The target was the bifunctional phosphoserine phosphatase/homoserine phosphotransferase ThrH from Serratia fonticola.

Target sequence: MKFACIDMEGVLIPEIWPFLAQKTGLPTLSRTTREEPDYNKLVINRIETLNNNNLKSSDIVREISKLTILPGALEFITQLRKSHRVILVSDVFQQMAMPFLSAPRDPELRCHYFKCDVNGFISSAEYSRQHGKIDVINEIRESRPNSKILAVGDAYNDIEMINNADKGFLFRPSTETVESAGNIKIVQSYTEILESINN

Starting minibinder sequence: SRIEEFVARFRRFKEEGGNDREDLLALFRAYLSIQADGDDDDDDDDEFLRYRLKELENFTAEELIVYLDIKIRKYNEAFFFFFR

Co-folded model of the target and the binder:
Amino acid sequence: MKFACIDMEGVLIPEIWPFLAQKTGLPTLSRTTREEPDYNKLVINRIETLNNNNLKSSDIVREISKLTILPGALEFITQLRKSHRVILVSDVFQQMAMPFLSAPRDPELRCHYFKCDVNGFISSAEYSRQHGKIDVINEIRESRPNSKILAVGDAYNDIEMINNADKGFLFRPSTETVESAGNIKIVQSYTEILESINN
Amino acid sequence: SRIEEFVARFRRFKEEGGNDREDLLALFRAYLSIQADGDDDDDDDDEFLRYRLKELENFTAEELIVYLDIKIRKYNEAFFFFFR
Repeated sequence: MKFACIDMEGVLIPEIWPFLAQKTGLPTLSRTTREEPDYNKLVINRIETLNNNNLKSSDIVREISKLTILPGALEFITQLRKSHRVILVSDVFQQMAMPFLSAPRDPELRCHYFKCDVNGFISSAEYSRQHGKIDVINEIRESRPNSKILAVGDAYNDIEMINNADKGFLFRPSTETVESAGNIKIVQSYTEILESINN
Repeated sequence: SRIEEFVARFRRFKEEGGNDREDLLALFRAYLSIQADGDDDDDDDDEFLRYRLKELENFTAEELIVYLDIKIRKYNEAFFFFFR
């Protein structure tokens, strides 16, 4: 069985938090793990910023709905699914990912979850993984030990997942991410990935 | 068509100021059932439908309204694109 673990932000969809920062006028929402390496603290700060500005989960979802998937992403996933079981592996929260999902048969999504209070404000985050995106690779190998795993990401937090797959790519990574990439193959198009897996 | 009847039903619900979560869950189930009927493999449809319905447990009524609006919009865009 062949599996494909595909990141969402920067690979299939735009970066969400910078978009929200722009639309809300709240620049602290655009902070990343570069500014705050403690991911939980980063998320707590985002939740606090939204709450202090009276933005409900549904308000940010409505703004996110104005985004579309990246050009070519739908065709990439469609072609990949002909030979691979695709699992979307993302640090996005389920509420924020749902605008990009269209059908009952969308690929399985492994992501995080917001909890909301009775008034619809985000109260906490529930994380689906303890060690990072590599946990999905380990789960696949545990349940299907003879499987072959392709991994695709774009950022620093994808490198460990990519390095632990049987085949891996960095898709349009930043300069900073390239510096940490080691020998990971860097690609600029979905076609490069599809041609490589068909050899 | 079934999807056009659903769209009219959801529009009326919103125009009447509907916001009851159980009513929204019923609307979302109806939407998902319409989308699932386009597949010949009933076992796979049942499994995906159960998974999608379980996801709805995590959403507020306001989120469900937004998601239904998005699903209808994207369905119309996909349909129009394929028939151009």

All structures and binding outcomes here were computed, and none was measured.

## Variant 1: Leu32Phe, Glu63Gln

Where Leu32Phe and Glu63Gln were made, the binder's predicted affinity slipped. Glu63, on binder helix 4, had hydrogen-bonded to target Ser57 and rested against Ser58, whereas the neutral glutamine only brushed the surface. Phe32, on helix 2, made no more than glancing contact with target Pro104 and Arg105. The lost hydrogen bond was a plausible cause, though neither mutation was tested alone. The starting design was kept.

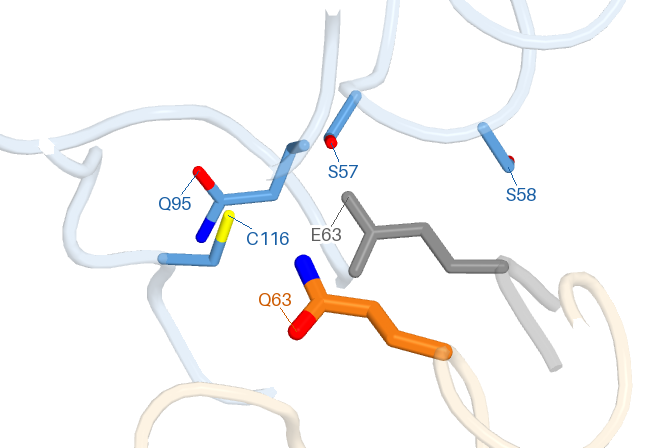
Glu63Gln beside target Ser57, Ser58, Gln95 and Cys116, with the old side chain gray, the new one orange and target residues blue. Throughout, dashed lines are the polar contacts of just the one model drawn; the text counts only contacts that most of the models share.

## Variant 2: Phe59Tyr, Val66Tyr

Phe59Tyr and Val66Tyr brought a large predicted loss in complex formation. Binder Phe59, in the loop before helix 4, had lain against target Gln94, Gln95 and Met98, and Val66 against target Val61 and Arg62. The variant could not be placed reliably on the target, so its contacts were unknown. Either tyrosine may have been too bulky or polar for its site, and both were discarded.

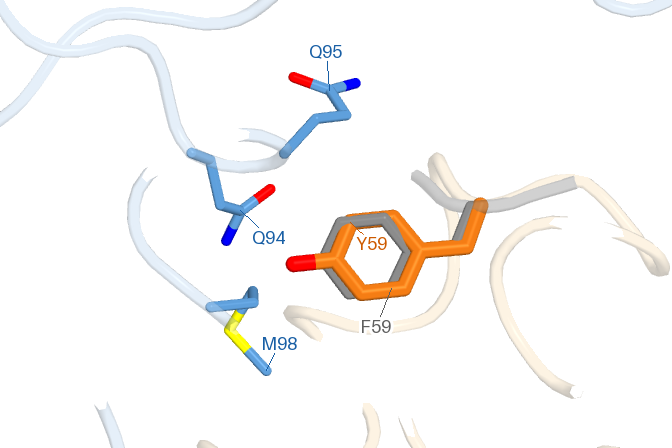
Phe59Tyr, laid onto the earlier design's pose, with target Gln94, Gln95 and Met98.

## Variant 3: Phe59Leu, Asp69Glu

Phe59Leu and Asp69Glu left the binder's predicted hold on the target tighter than the starting design's. Leu59 covered the same target residues as phenylalanine, so that contact needed no aromatic ring. On helix 4, Asp69 had scarcely reached target Arg62, but glutamate, one methylene longer, formed a salt bridge with it. That extra reach offered a likely explanation, although leucine may also have helped. This became the best design so far.

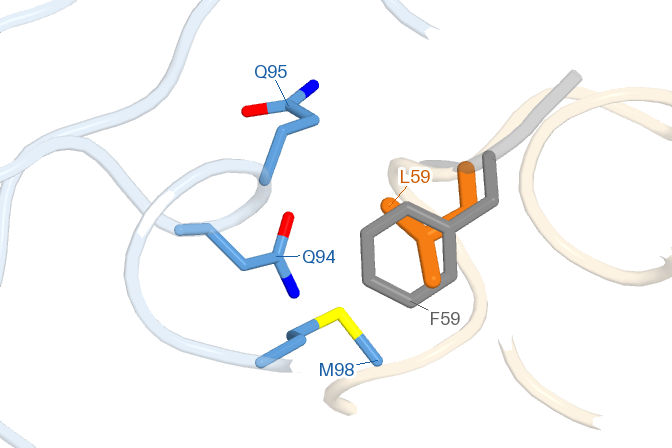
Phe59Leu with target Gln94, Gln95 and Met98.

## Variant 4: Glu15Ala, Phe82Leu

With Glu15Ala and Phe82Leu, predicted affinity was essentially preserved. Neither binder position 15, on helix 1, nor position 82, in the C-terminal tail, engaged the target consistently before or after, which fitted the outcome. The mutations were not carried forward from this variant.

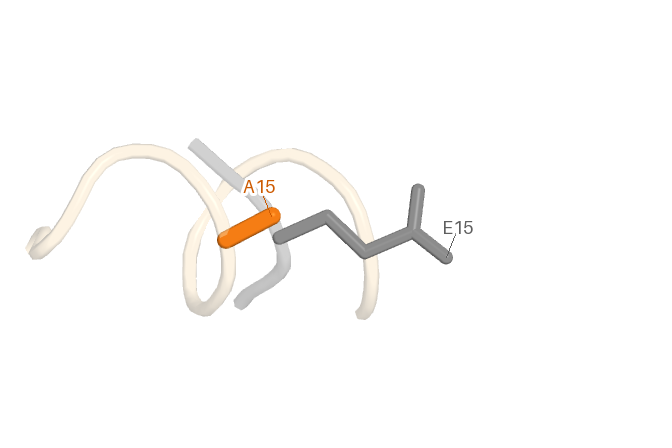
Glu15Ala, with no target residue near enough to draw.

## Variant 5: Glu55Gln, Asn58Arg, Lys71Leu

The consequence of Glu55Gln, Asn58Arg and Lys71Leu was a predicted gain in binding. At the end of binder helix 3, Asn58 had hydrogen-bonded to target Gln94, Lys115 and the Phe114 backbone. Arginine instead lay along Gln94 and Tyr113 and reached target Glu126 for a salt bridge, using both its long stem and its charged tip.

Gln55 retained the backbone hydrogen bond to target Gln94. Leu71, on helix 4, gave up lysine's bond to the target Leu101 backbone but stayed against Ser102. Elsewhere, binder Tyr31 engaged target Ser102 and Pro104. The credit could not be divided, and all three mutations entered the best design so far.

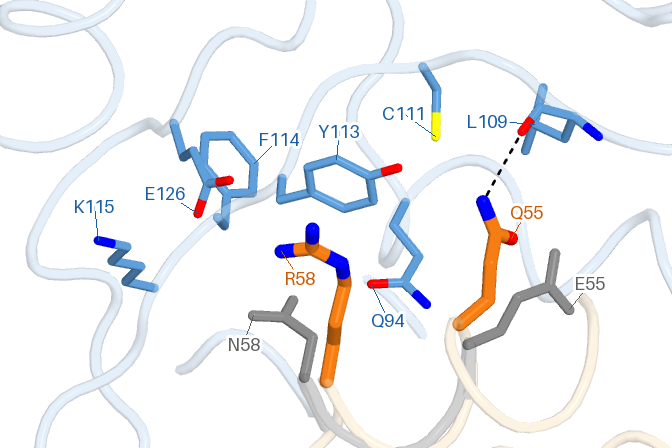
Asn58Arg and Glu55Gln with target residues including Gln94, Tyr113, Lys115 and Glu126.

## Variant 6: Arg52Tyr, Tyr67Thr

Arg52Tyr and Tyr67Thr loosened the modelled hold on the target, versus the best design so far. Arg52, on binder helix 3, had hydrogen-bonded to the target Pro104 backbone; tyrosine simply leaned on Ala103. On helix 4, Thr67 still met target Met98 but lacked Tyr67's bond to the Leu101 backbone. Each replacement thus cost a hydrogen bond to the same target loop, a likely source of the decline. Neither was kept.

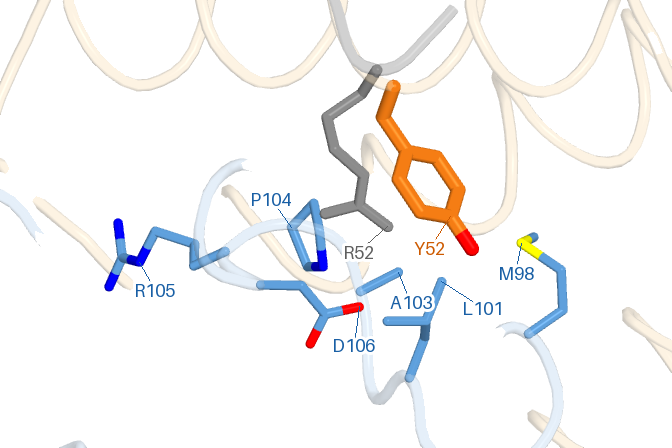
Arg52Tyr with target Met98, Leu101 and Ala103 through Asp106.

## Variant 7: Ile34Asp, Glu69Tyr

Once Ile34Asp and Glu69Tyr were introduced, computed affinity fell. Ile34, in the binder loop after helix 2, had sat against target Pro104, with its backbone bonded to Arg105. Aspartate, a poor partner for a nonpolar proline ring, lost both interactions. Uncharged Tyr69 could not replace the salt bridge to target Arg62. Either loss could have explained the result, and the pair was dropped.

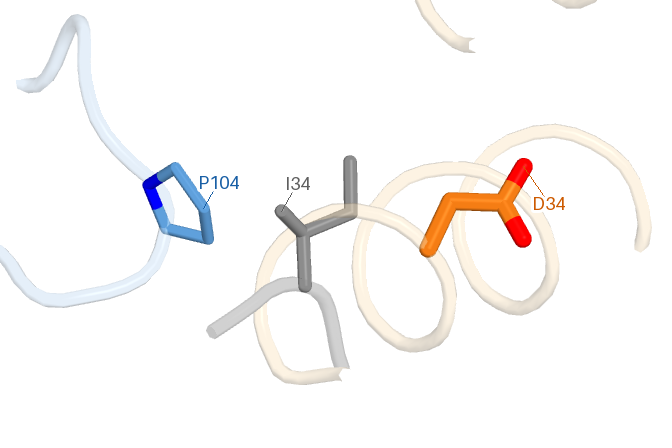
Ile34Asp with target Pro104.

## Variant 8: Glu47Arg, Arg58Ser, Lys74Ile

For Glu47Arg, Arg58Ser and Lys74Ile, the predicted consequence was a large loss of binding. Ser58 hydrogen-bonded to target Gln94 but no longer reached Tyr113 or Glu126. Ile74, on helix 4, had no side-chain donor to replace lysine's bond to the target Pro99 backbone. Glu47, on helix 3, had grazed target Arg85, while arginine stayed clear, perhaps repelled. The binder also shifted, further obscuring each mutation's share. None was retained.

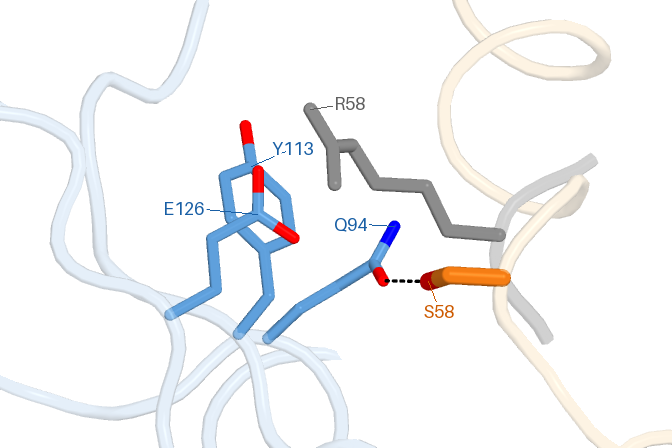
Arg58Ser with target Gln94, Tyr113 and Glu126.

## Variant 9: Phe48Arg, Phe82Leu

Phe48Arg and Phe82Leu tightened the predicted hold relative to the best design so far. Phe48, on binder helix 3, had only skimmed target Pro104 and Asp106. Arginine hydrogen-bonded to the backbone of both and lay along Arg105, Pro107 and Glu108, despite the like charge of target Arg81 nearby. Binder Glu47 also gained salt bridges to target Arg85 and Arg144.

Leu82 just brushed target Leu74, and Phe82Leu had made little difference in variant 4. The gain therefore probably came from Arg48, whose guanidinium group suited the loop's backbone carbonyls. Both mutations joined the best design so far.

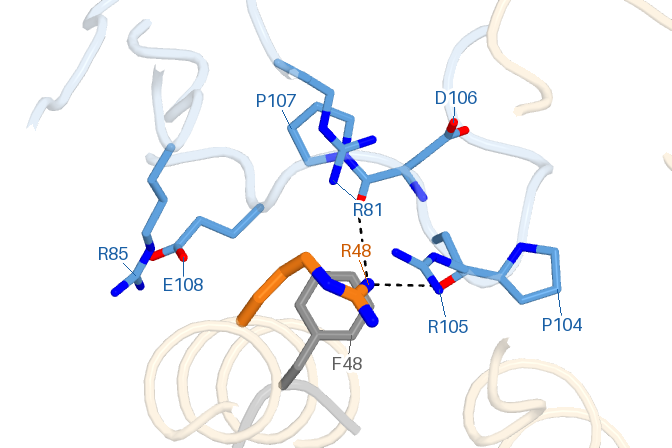
Phe48Arg with target Arg81, Arg85 and Pro104 through Glu108.

## Variant 10: Phe80Tyr, Leu82Ser, Phe83Leu

Where Phe80Tyr, Leu82Ser and Phe83Leu were made, modelled affinity held about level. Binder position 80 had no lasting target contact with either side chain. Ser82 lost the light touch on target Leu74, and Leu83 lost phenylalanine's contact with target Ala103. These tail contacts apparently contributed little. The best design so far was unchanged.

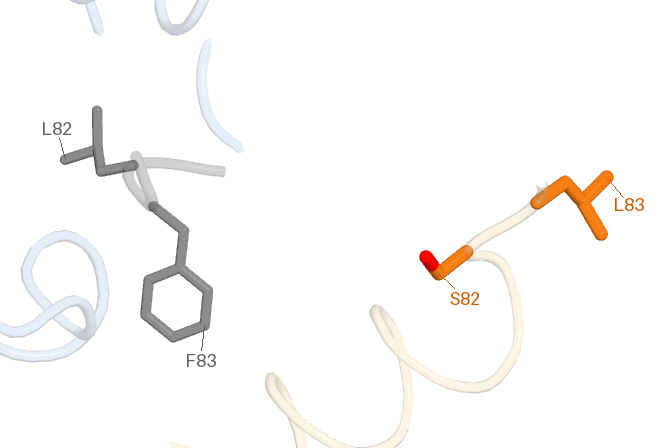
Phe83Leu and Leu82Ser, with the old binder laid onto the new pose and no target residue near enough to draw.

## Variant 11: Gly38Glu, Glu63Asp, Phe83Ala

Gly38Glu, Glu63Asp and Phe83Ala made no appreciable difference to predicted complex formation. The shorter Asp63 lost contact with target Gln95 but kept the hydrogen bond to Ser57. Alongside variant 1, this suggested that a carboxylate mattered more here than length. Binder loop position 38 remained uninvolved, and Ala83 no longer reached target Ala103. The variant was not adopted.

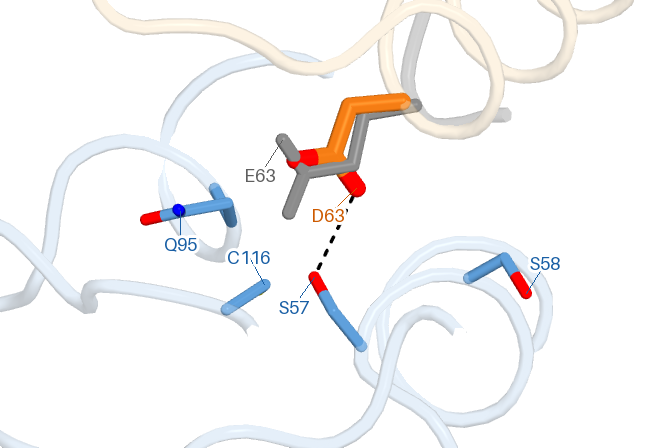
Glu63Asp with target Ser57, Ser58, Gln95 and Cys116.

## Variant 12: Ile3Leu, Lys14Asp

Ile3Leu and Lys14Asp left the computed hold much as it was. Both lay on binder helix 1, where Leu3 lost only a faint contact with target Pro104 and position 14 stayed off the interface despite its reversed charge. Target Arg105 exchanged contact with binder Ala36 for a salt bridge with Asp39. Neither mutation was carried forward.

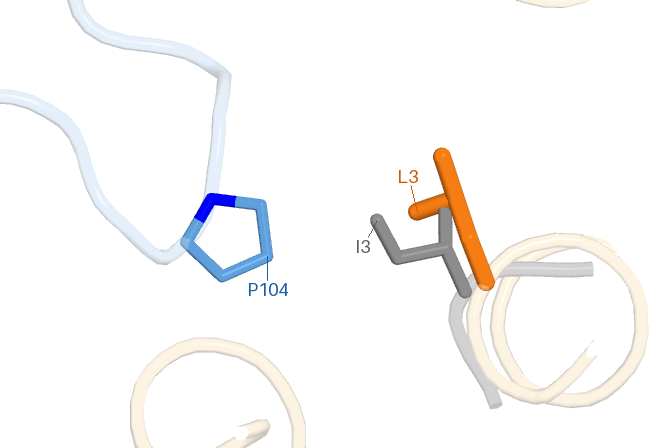
Ile3Leu with target Pro104.

## Variant 13: Leu59Glu, Tyr67Gln, Phe81Asp

With Leu59Glu, Tyr67Gln and Phe81Asp, predicted affinity dropped sharply. Glu59 abandoned leucine's contacts with target Gln94 and Met98, plausibly because a charge was unwelcome beside methionine. Gln67, like threonine earlier, kept target Met98 but lost the bond to the Leu101 backbone. In the tail, Asp81 lost slight contacts with target Leu74 and Ser102. The binder moved on the target, no single cause was isolated, and the variant was set aside.

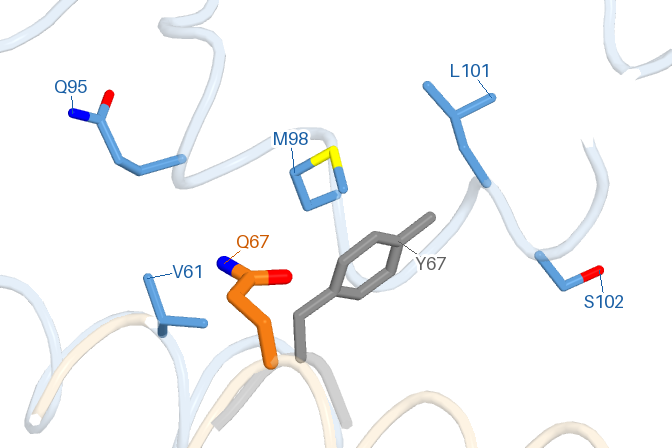
Tyr67Gln with target Val61, Gln95, Met98, Leu101 and Ser102.

## Variant 14: Gln35Leu, Phe83Ala

The result of Gln35Leu and Phe83Ala was a predicted loss in binding. Binder loop residue Gln35 had had no regular target partner. Leucine settled against target Pro104, but binder Tyr31 and Ile34 left that proline, and Tyr31 lost its bond to the target Ser102 backbone. Ala83 again lost target Ala103, which had been tolerated in variant 11. Leu35 was thus the likelier cause, perhaps displacing better contacts than it supplied. Neither mutation was kept.

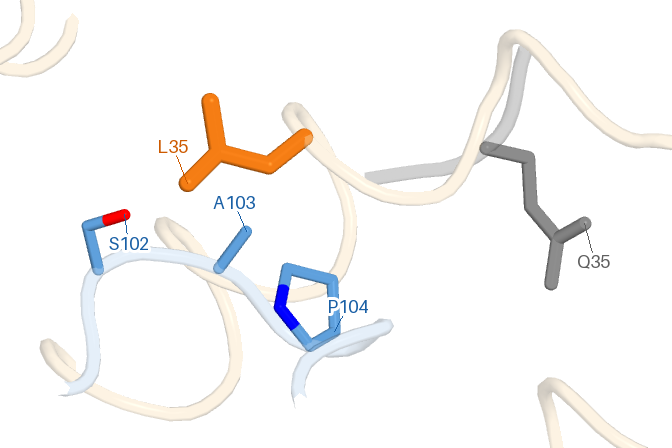
Gln35Leu with target Ser102, Ala103 and Pro104, the old binder laid onto the new pose.

## Variant 15: Gln55Ile, Leu82Val

Gln55Ile and Leu82Val left the expected hold looser than in the best design so far. Binder Gln55 had hydrogen-bonded to target Gln94, Tyr113 and the Leu109 backbone. Isoleucine, lacking a polar side chain, merely rested on Gln94, and the binder shifted. Val82 lost the marginal contact with target Leu74, but serine had done so without evident cost, pointing to position 55. The pair was discarded.

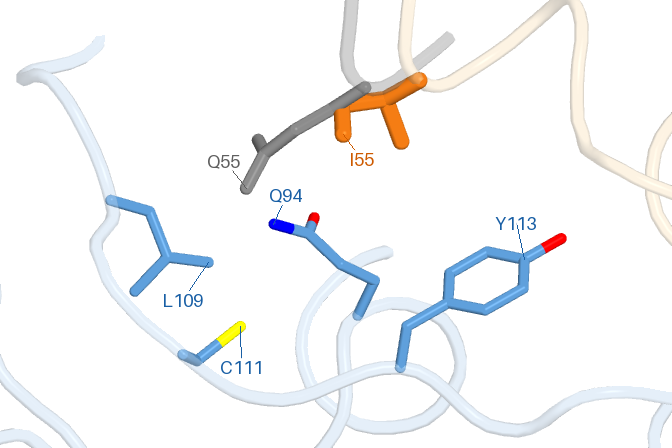
Gln55Ile with target Gln94, Leu109, Cys111 and Tyr113.

## Variant 16: Glu22Lys, Phe81Pro

Where Glu22Lys and Phe81Pro were made, predicted affinity declined. Position 22, on binder helix 2, stayed away from the target, and Pro81 lost only weak contacts with target Leu74 and Ser102. These local changes explained little. Binder Tyr31 and Ile34 also left target Pro104, suggesting an indirect effect on the binder's shape. The mutations were not retained.

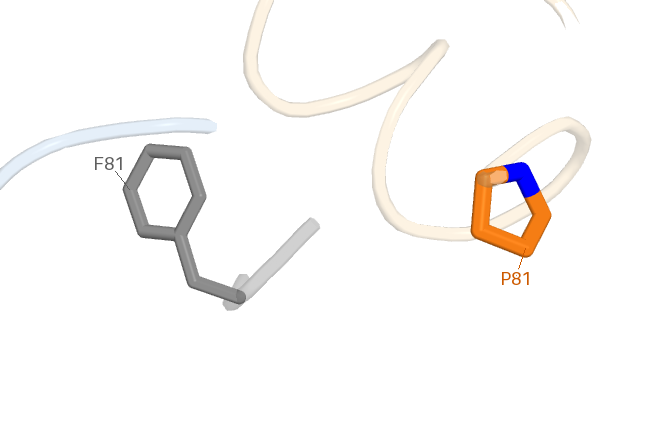
Phe81Pro, with the old binder laid onto the new pose and no target residue near enough to draw.

## The final design

The best design overall was variant 9, carrying Phe48Arg, Glu55Gln, Asn58Arg, Phe59Leu, Asp69Glu, Lys71Leu and Phe82Leu. It was predicted to bind far better than the starting design, with a confidently modelled interface.

Final sequence: SRIEEFVARFRRFKEEGGNDREDLLALFRAYLSIQADGDDDDDDDDERLRYRLKQLERLTAEELIVYLEILIRKYNEAFFFLFR

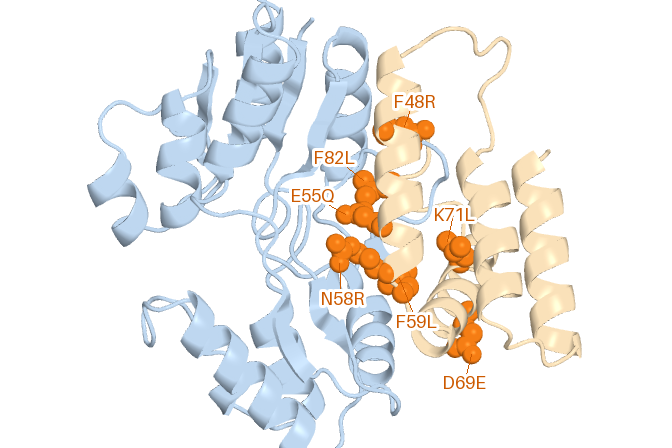
The final complex, with the target pale blue, the binder pale orange and side chains differing from the start as orange spheres.

## What the predictions favored

Binder helices 3 and 4 carried most of the interface. The predictions favored long hydrogen-bond donors facing the target backbone from Pro99 to Asp106: binder Arg48, Arg52, Tyr67 and Lys74. They also favored glutamine at 55, a carboxylate at 63, and complementary charges with enough reach: binder Arg58 for target Glu126, Glu69 for Arg62, and Glu47 for Arg85 and Arg144. Nonpolar contact came from binder Leu59 against target Met98, Val66 against Val61, and Tyr31 and Ile34 against Pro104.

The predictions argued against charge at binder positions 34 and 59, tyrosines at 59 and 66 together, leucine at 35, and removing the favored donors or acids, although most such evidence came from combined mutations. The sampled positions on helix 1 and tail positions 80, 82 and 83 appeared tolerant, whereas both variants that replaced Phe81 fared worse.